Reading the interface of a minibinder for bacterial 2-oxoglutarate dehydrogenase E1

Target, bacterial 2-oxoglutarate dehydrogenase E1 (possibly a single domain): MKAISLWQPWASLIMTGAKKIETRGWPTKYRGPLVICAAKGGLSKGELIHQLCFWHFQGGLAPLVGLPLNLTGTSWPGVKAEHLPFGAALGTVDLVDCIPTDKLTLGQIGTDSPFGDFSLGRFGWILENVRPFDKPMPVVGRQGLFNFDVE

Starting binder, 90 residues: MDDDDDDDDLIGWAAQFAALAYLEDDVRDLEDLGFSRDYIGRLFRRLYRNIKFFLRRLPDNPKAIEALAKIERFLESNSDLWSEDDDFPG

The site on the target includes Trp7 and Trp10, a stretch from Leu43 to His56, and the helices and loops between Thr101 and Arg122. Every structure and every change in binding described here is computed, and none is measured. Each trial alters the current lead, the best design so far, and is compared with it.

Trial 1. Q: Does P89M weaken or strengthen the binder's grip? A: Neither; the predicted grip is essentially unchanged, and the starting design remains the lead. Pro89, in the binder's tail, packs against target Trp7 and shares a backbone hydrogen bond with it. Methionine keeps the packing but loses the bond. Binder Gly90 gains hydrogen bonds to target Lys19 and Thr23, which may compensate.

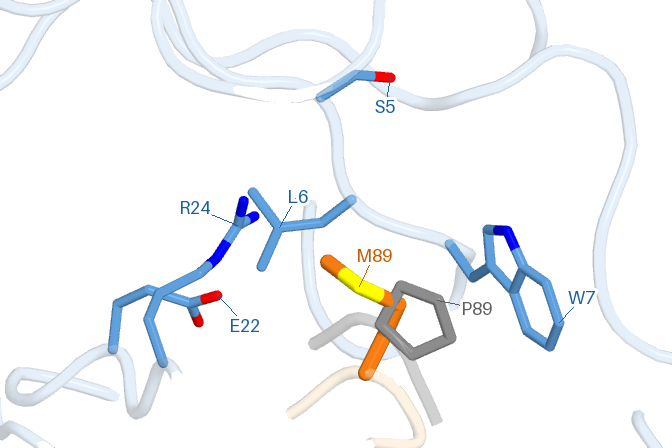
P89M beside target Trp7, Glu22 and Arg24, with the old side chain in gray, the new one in orange and target residues in blue. Throughout, dashed lines are the polar contacts of just the one model drawn; the description keeps to bonds found in a majority of the models.

Trial 2. Q: Does W13Q give better affinity than the current lead has? A: No, poorer predicted affinity. Trp13, in the binder's first helix, lies against target Leu106, Ile109 and Ser113 and hydrogen-bonds to the Leu106 backbone. The variant cannot be placed reliably on the target. Glutamine can also donate a hydrogen bond, but probably cannot replace the broad nonpolar face of the ring.

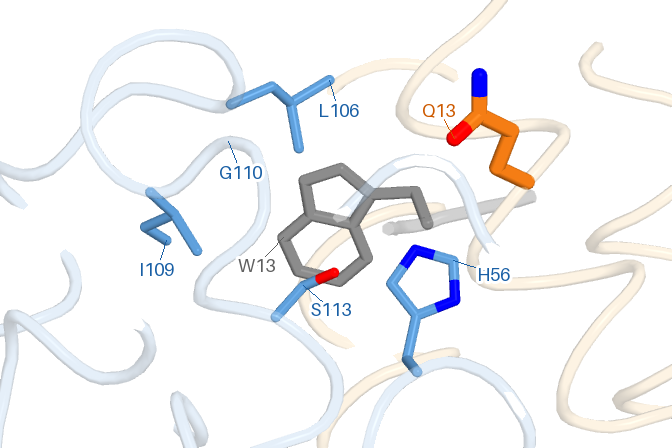
W13Q, overlaid on the earlier pose, with target Leu106, Ile109 and Ser113.

Trial 3. Q: With G12K and A15N together, is binding tightened or loosened? A: Greatly loosened, by the look of the model. In the first helix, binder Gly12 makes a backbone hydrogen bond to target Ser113, while binder Ala15 only grazes target His56. The variant has no dependable bound position. Larger side chains may crowd this close approach, though the two effects cannot be separated.

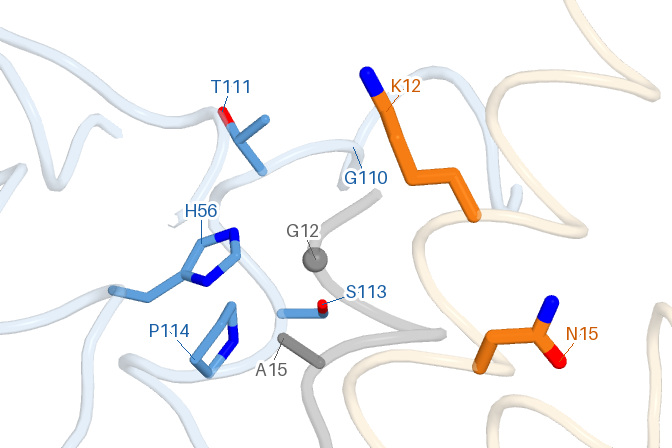
G12K and A15N, overlaid on the earlier pose, with target His56, Ser113 and Pro114.

Trial 4. Q: Does F88V cost anything in binding? A: Yes, a loss is predicted. Phe88, in the binder's tail, nestles against target Trp7, Trp10 and Leu43. Valine retains only the Trp7 contact. Although hydrophobic, it appears too short to span the patch that the aromatic ring covers.

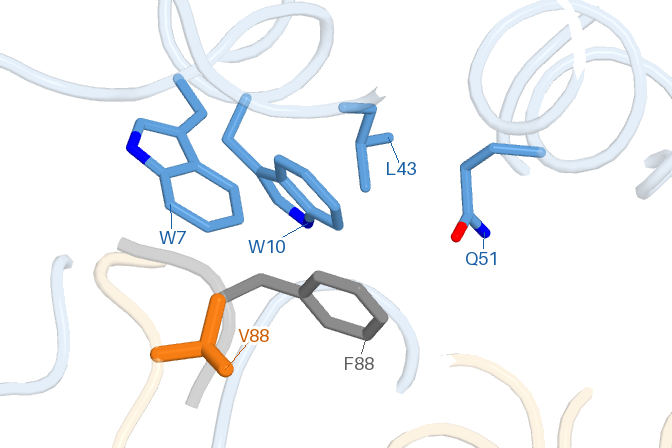
F88V with target Trp7, Trp10 and Leu43.

Trial 5. Q: Is P89Y bad news for binding? A: Yes, the prediction is bad news. Binder Pro89's packing and backbone bond with target Trp7 both disappear, and tyrosine merely brushes target Arg122. Methionine kept that packing and held level, which suggests that staying against Trp7 matters more than having proline here.

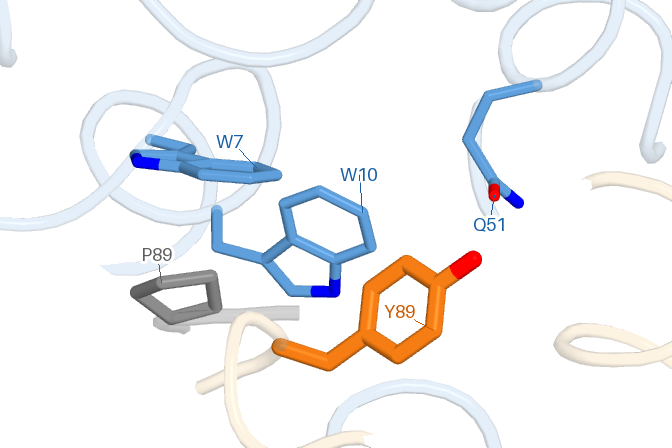
P89Y with target Trp7, Trp10 and Gln51.

Trial 6. Q: I need a binder at least as good as the current lead. Does F35Y with D87N clear that bar? A: No, it is predicted to fall short. At binder loop position 35, tyrosine meets target Gly46, Glu47 and His50 just as phenylalanine does. In the tail, neutral asparagine gives up binder Asp87's salt bridge to target Arg122 and finds no lasting partner. The lost charge pair is the likelier cause, but neither substitution is tried alone.

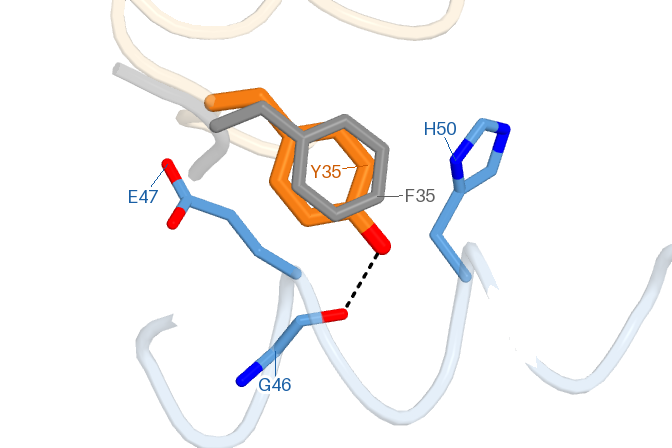
F35Y with target Gly46, Glu47 and His50.

Trial 7. Q: Does R46N strengthen or weaken the grip? A: It weakens the modelled grip. From the binder's third helix, Arg46 hydrogen-bonds to the backbone of target Phe115 and rests on target Gly116. Asparagine only skims target Gly116 and Asp117. It probably lacks the reach, as well as the positive charge, that suits arginine to this loop.

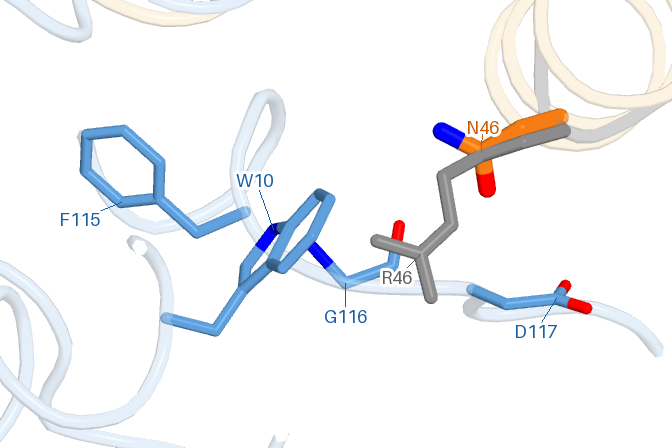
R46N with target Phe115, Gly116 and Asp117.

Trial 8. Q: Does R46N combined with F53A improve on the current lead's affinity? A: No, predicted affinity is far poorer. Besides changing binder Arg46 again, this removes the third-helix ring of binder Phe53, which packs on target Thr101, Leu106, Ile109 and Phe118. No convincing complex emerges. R46N alone does less harm, so F53A accounts for the further drop in this pairing, presumably by leaving a hydrophobic gap.

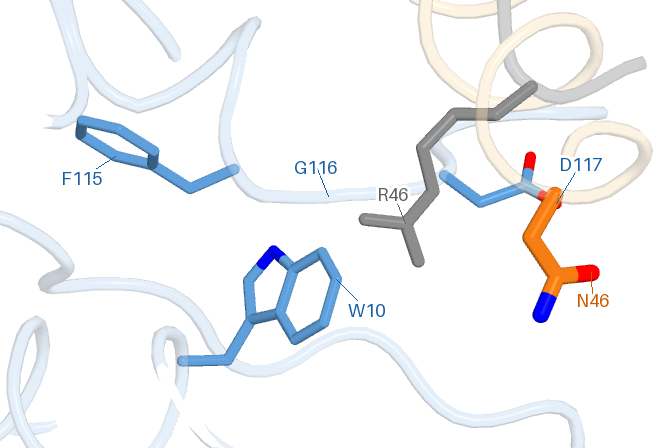
R46N, overlaid on the earlier pose, with target Phe115, Gly116 and Asp117.

Trial 9. Q: Does D8Q tighten or loosen binding? A: It tightens it, according to the model, and this variant becomes the current lead. Neither aspartate nor glutamine holds a contact from this position in the binder's acidic opening loop. Elsewhere, binder Leu23 gains packing on target Phe54 and binder Tyr39 on target Gln51, while binder Arg57 loses its bond to target Thr101. Removing a negative charge may help indirectly, but local contacts do not explain the gain.

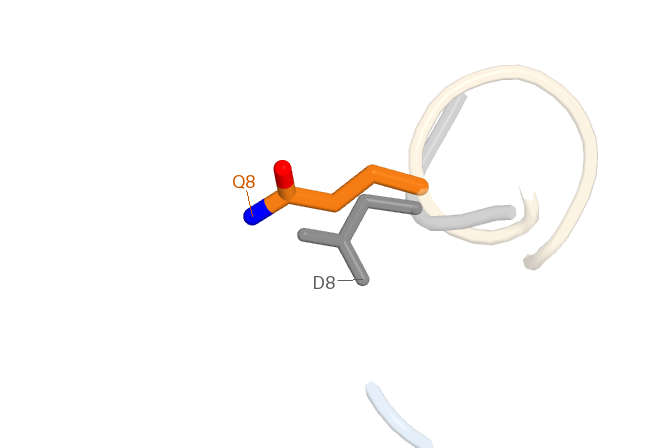
D8Q, with no target residue near enough to be drawn.

Trial 10. Q: Is there a binding cost to Y39L? A: Yes, a large predicted one. Tyr39, in the binder's third helix, packs on target Leu43, Glu47, His50 and Gln51 and hydrogen-bonds to His50 and Gln51. With leucine, the binder's placement becomes uncertain. Leucine has neither ring nor hydroxyl, and so seems ill suited to this partly polar surface.

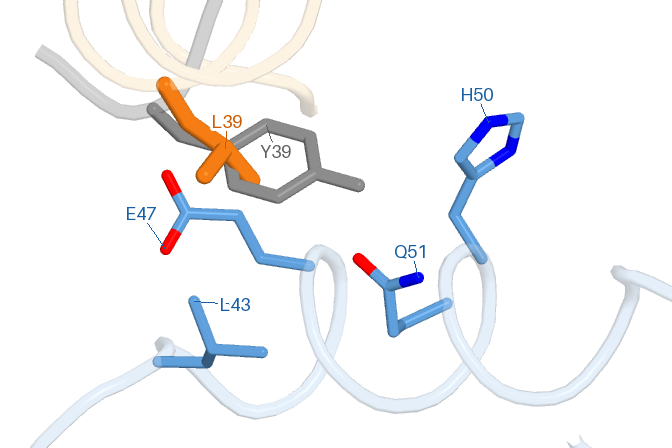
Y39L with target Leu43, Glu47, His50 and Gln51.

Trial 11. Q: Would G90S be unwelcome news for binding? A: Yes, the computed binding is worse. Gly90, the binder's last residue, lightly touches target Lys19, Glu22 and their surroundings. Serine adds hydrogen bonds to target Thr23, but binder Ala15 loses its packing on target His56 and binder Ser36 its bonds to target Glu47. Those distant losses may outweigh the local gain.

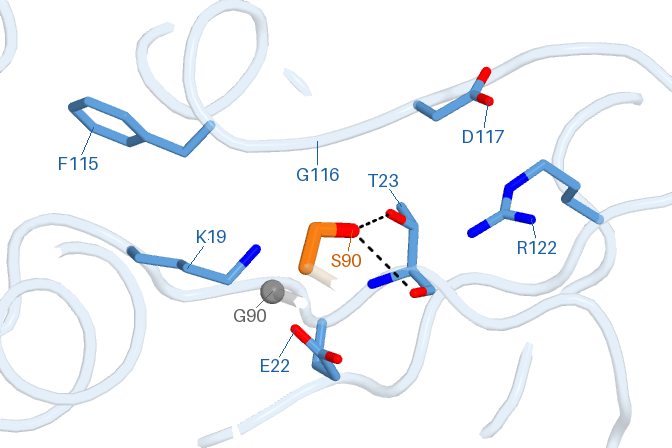
G90S with target Lys19, Glu22 and Thr23.

Trial 12. Q: Does R56F at least match the current lead? A: No, it falls short in the prediction. Binder Arg56, on the third helix, hardly meets target Leu120, whereas phenylalanine packs against it, as binder Phe53 now does too. However, binder Leu10 leaves target Leu106, and binder Ser36 loses its bonds to target Glu47. The new hydrophobic contact seems to come at the expense of the fit elsewhere.

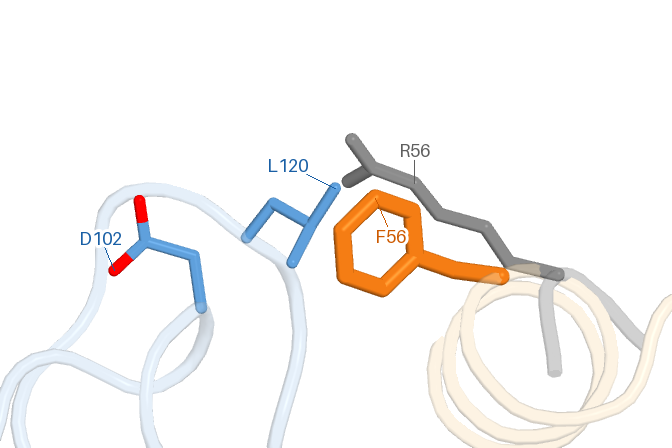
R56F with target Asp102 and Leu120.

Trial 13. Q: Is the grip weaker or stronger with L23F? A: Weaker, as modelled. At this binder loop position, both leucine and phenylalanine pack on target Phe54. The larger ring gains no new partner, and binder Phe53 slips off target Thr101. These small changes offer no clear explanation.

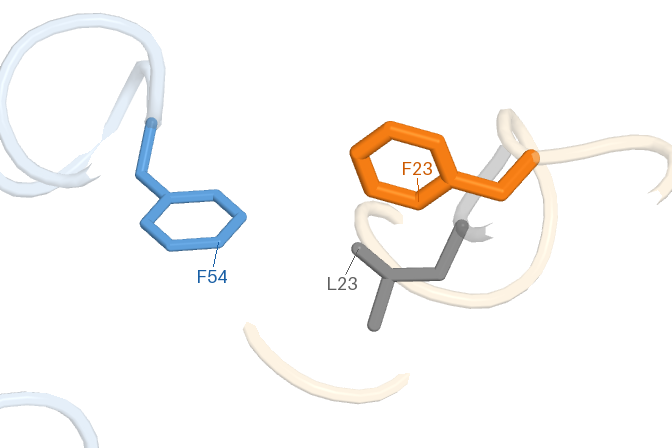
L23F with target Phe54, the old binder overlaid on the new pose.

Trial 14. Q: Do Y39F and L58I together give better affinity? A: No, much poorer affinity is expected. Y39F removes the hydroxyl with which binder Tyr39 can bond to target His50 and Gln51. L58I moves the branch point of a binder loop residue that packs on target Leu106. The resulting pose is too uncertain to show contacts. Together with Y39L, this suggests that the hydroxyl matters, though L58I may share the blame.

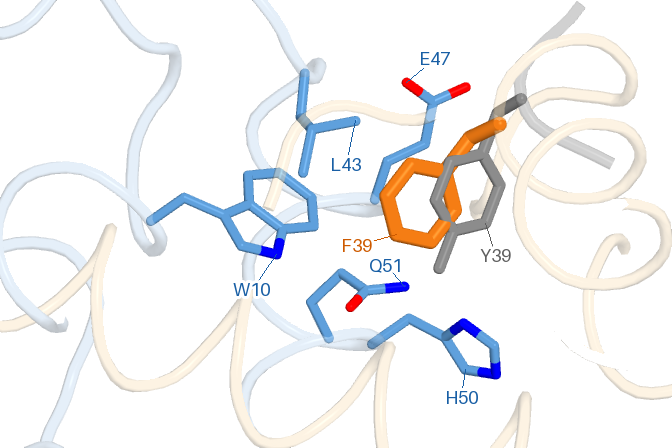
Y39F, overlaid on the earlier pose, with target Glu47, His50 and Gln51.

Trial 15. Q: With F35L and R57K, is binding tightened or loosened? A: Tightened, going by the prediction, so both join D8Q in the current lead. At binder loop position 35, leucine keeps phenylalanine's packing on target Glu47 and His50 but lets go of Gly46. At binder position 57, on the third helix, lysine rests on target Leu106 as arginine does. Slimmer side chains may settle more easily, but no new contact explains the gain, and neither substitution can be credited alone.

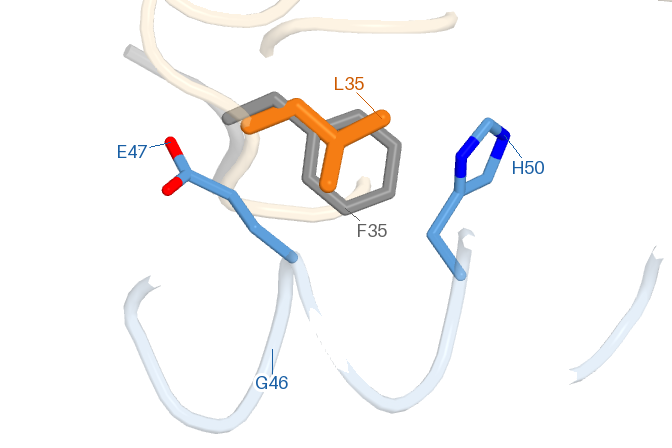
F35L with target Gly46, Glu47 and His50.

Trial 16. Q: Does L30M cost any binding? A: Yes, binding is lost in the model. Leu30, in the binder's second helix, is only just in reach of target His50, and the longer methionine packs on it. Meanwhile, binder Leu23 leaves target Phe54, binder Arg42 leaves target Trp7, and binder Ser36 loses its backbone bond to target Glu47. The extra reach may unsettle more than it adds.

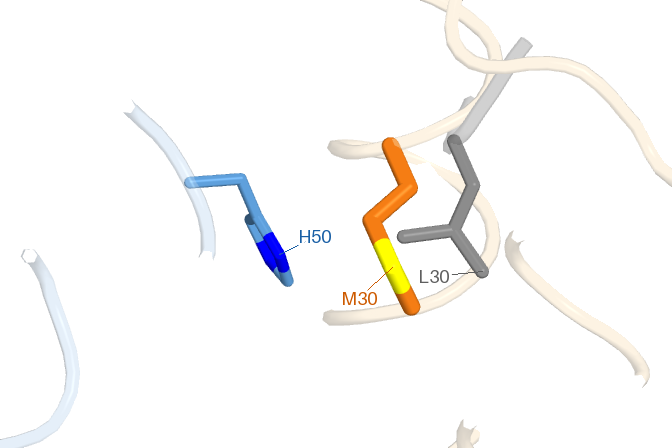
L30M with target His50.

Trial 17. Q: Is G12V bad news for binding? A: Yes, very bad news in the prediction. Valine packs on target His56 but lacks binder Gly12's backbone bond to target Ser113. Binder Leu10 and Ile11 lose their packing on target Leu106 and Thr72, respectively, and binder Trp13 loses its bond to Leu106. Added bulk probably displaces the first helix, which would also fit the variant containing G12K.

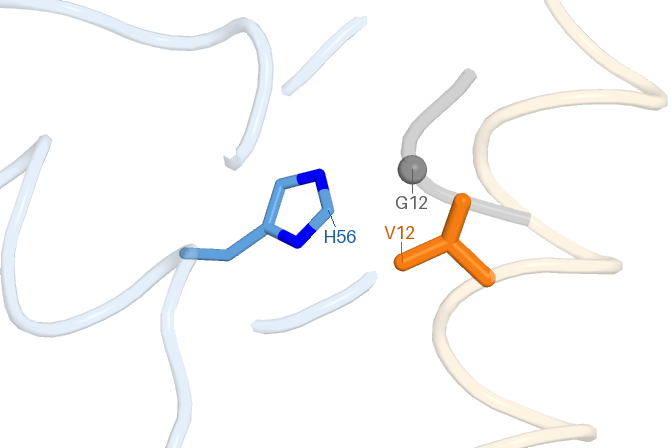
G12V with target His56, the old binder overlaid on the new pose.

The best design overall comes from trial 15 and carries D8Q, F35L and R57K. It is predicted to bind far better than the starting design, and its interface is modelled with confidence.

Final binder: MDDDDDDQDLIGWAAQFAALAYLEDDVRDLEDLGLSRDYIGRLFRRLYRNIKFFLRKLPDNPKAIEALAKIERFLESNSDLWSEDDDFPG

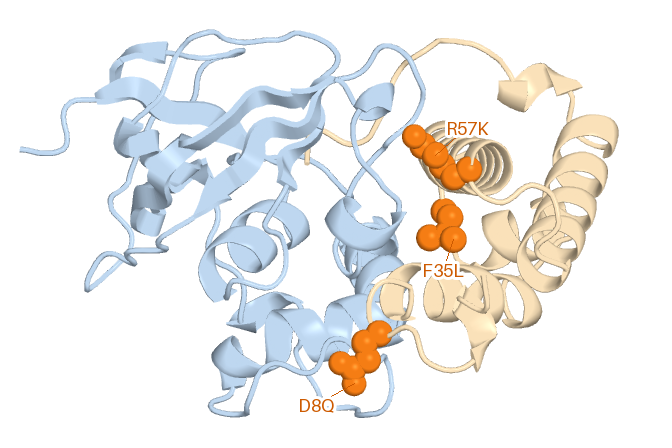
The final complex, with the target in pale blue, the binder in pale orange and the side chains that differ from the start as orange spheres.

What does this target want from a binder? The predictions favor large aromatics on its hydrophobic patches: binder Trp13 and Phe53 against target Leu106 and Ile109, and binder Phe88 against target Trp7, Trp10 and Leu43. Binder position 89 does best with a residue that stays on target Trp7, such as proline or methionine. They also favor glycine at binder position 12, where the helix comes close to target Ser113.

On the polar surfaces, the predictions favor binder Tyr39 for target His50 and Gln51, and the long binder Arg46 for the backbone of target Phe115. Binder Asp87, paired with target Arg122, also looks worth keeping, though the evidence is less direct. At the margins, they favor a neutral Gln8 on the binder, along with its Leu35 and Lys57 as a pair.

The changes to avoid are shrinking the aromatic anchors, shortening binder Arg46 and adding bulk at binder position 12. A new contact at the edge deserves caution too: those made by binder Met30, Phe56 and Ser90 each come with losses elsewhere and weaker predicted binding.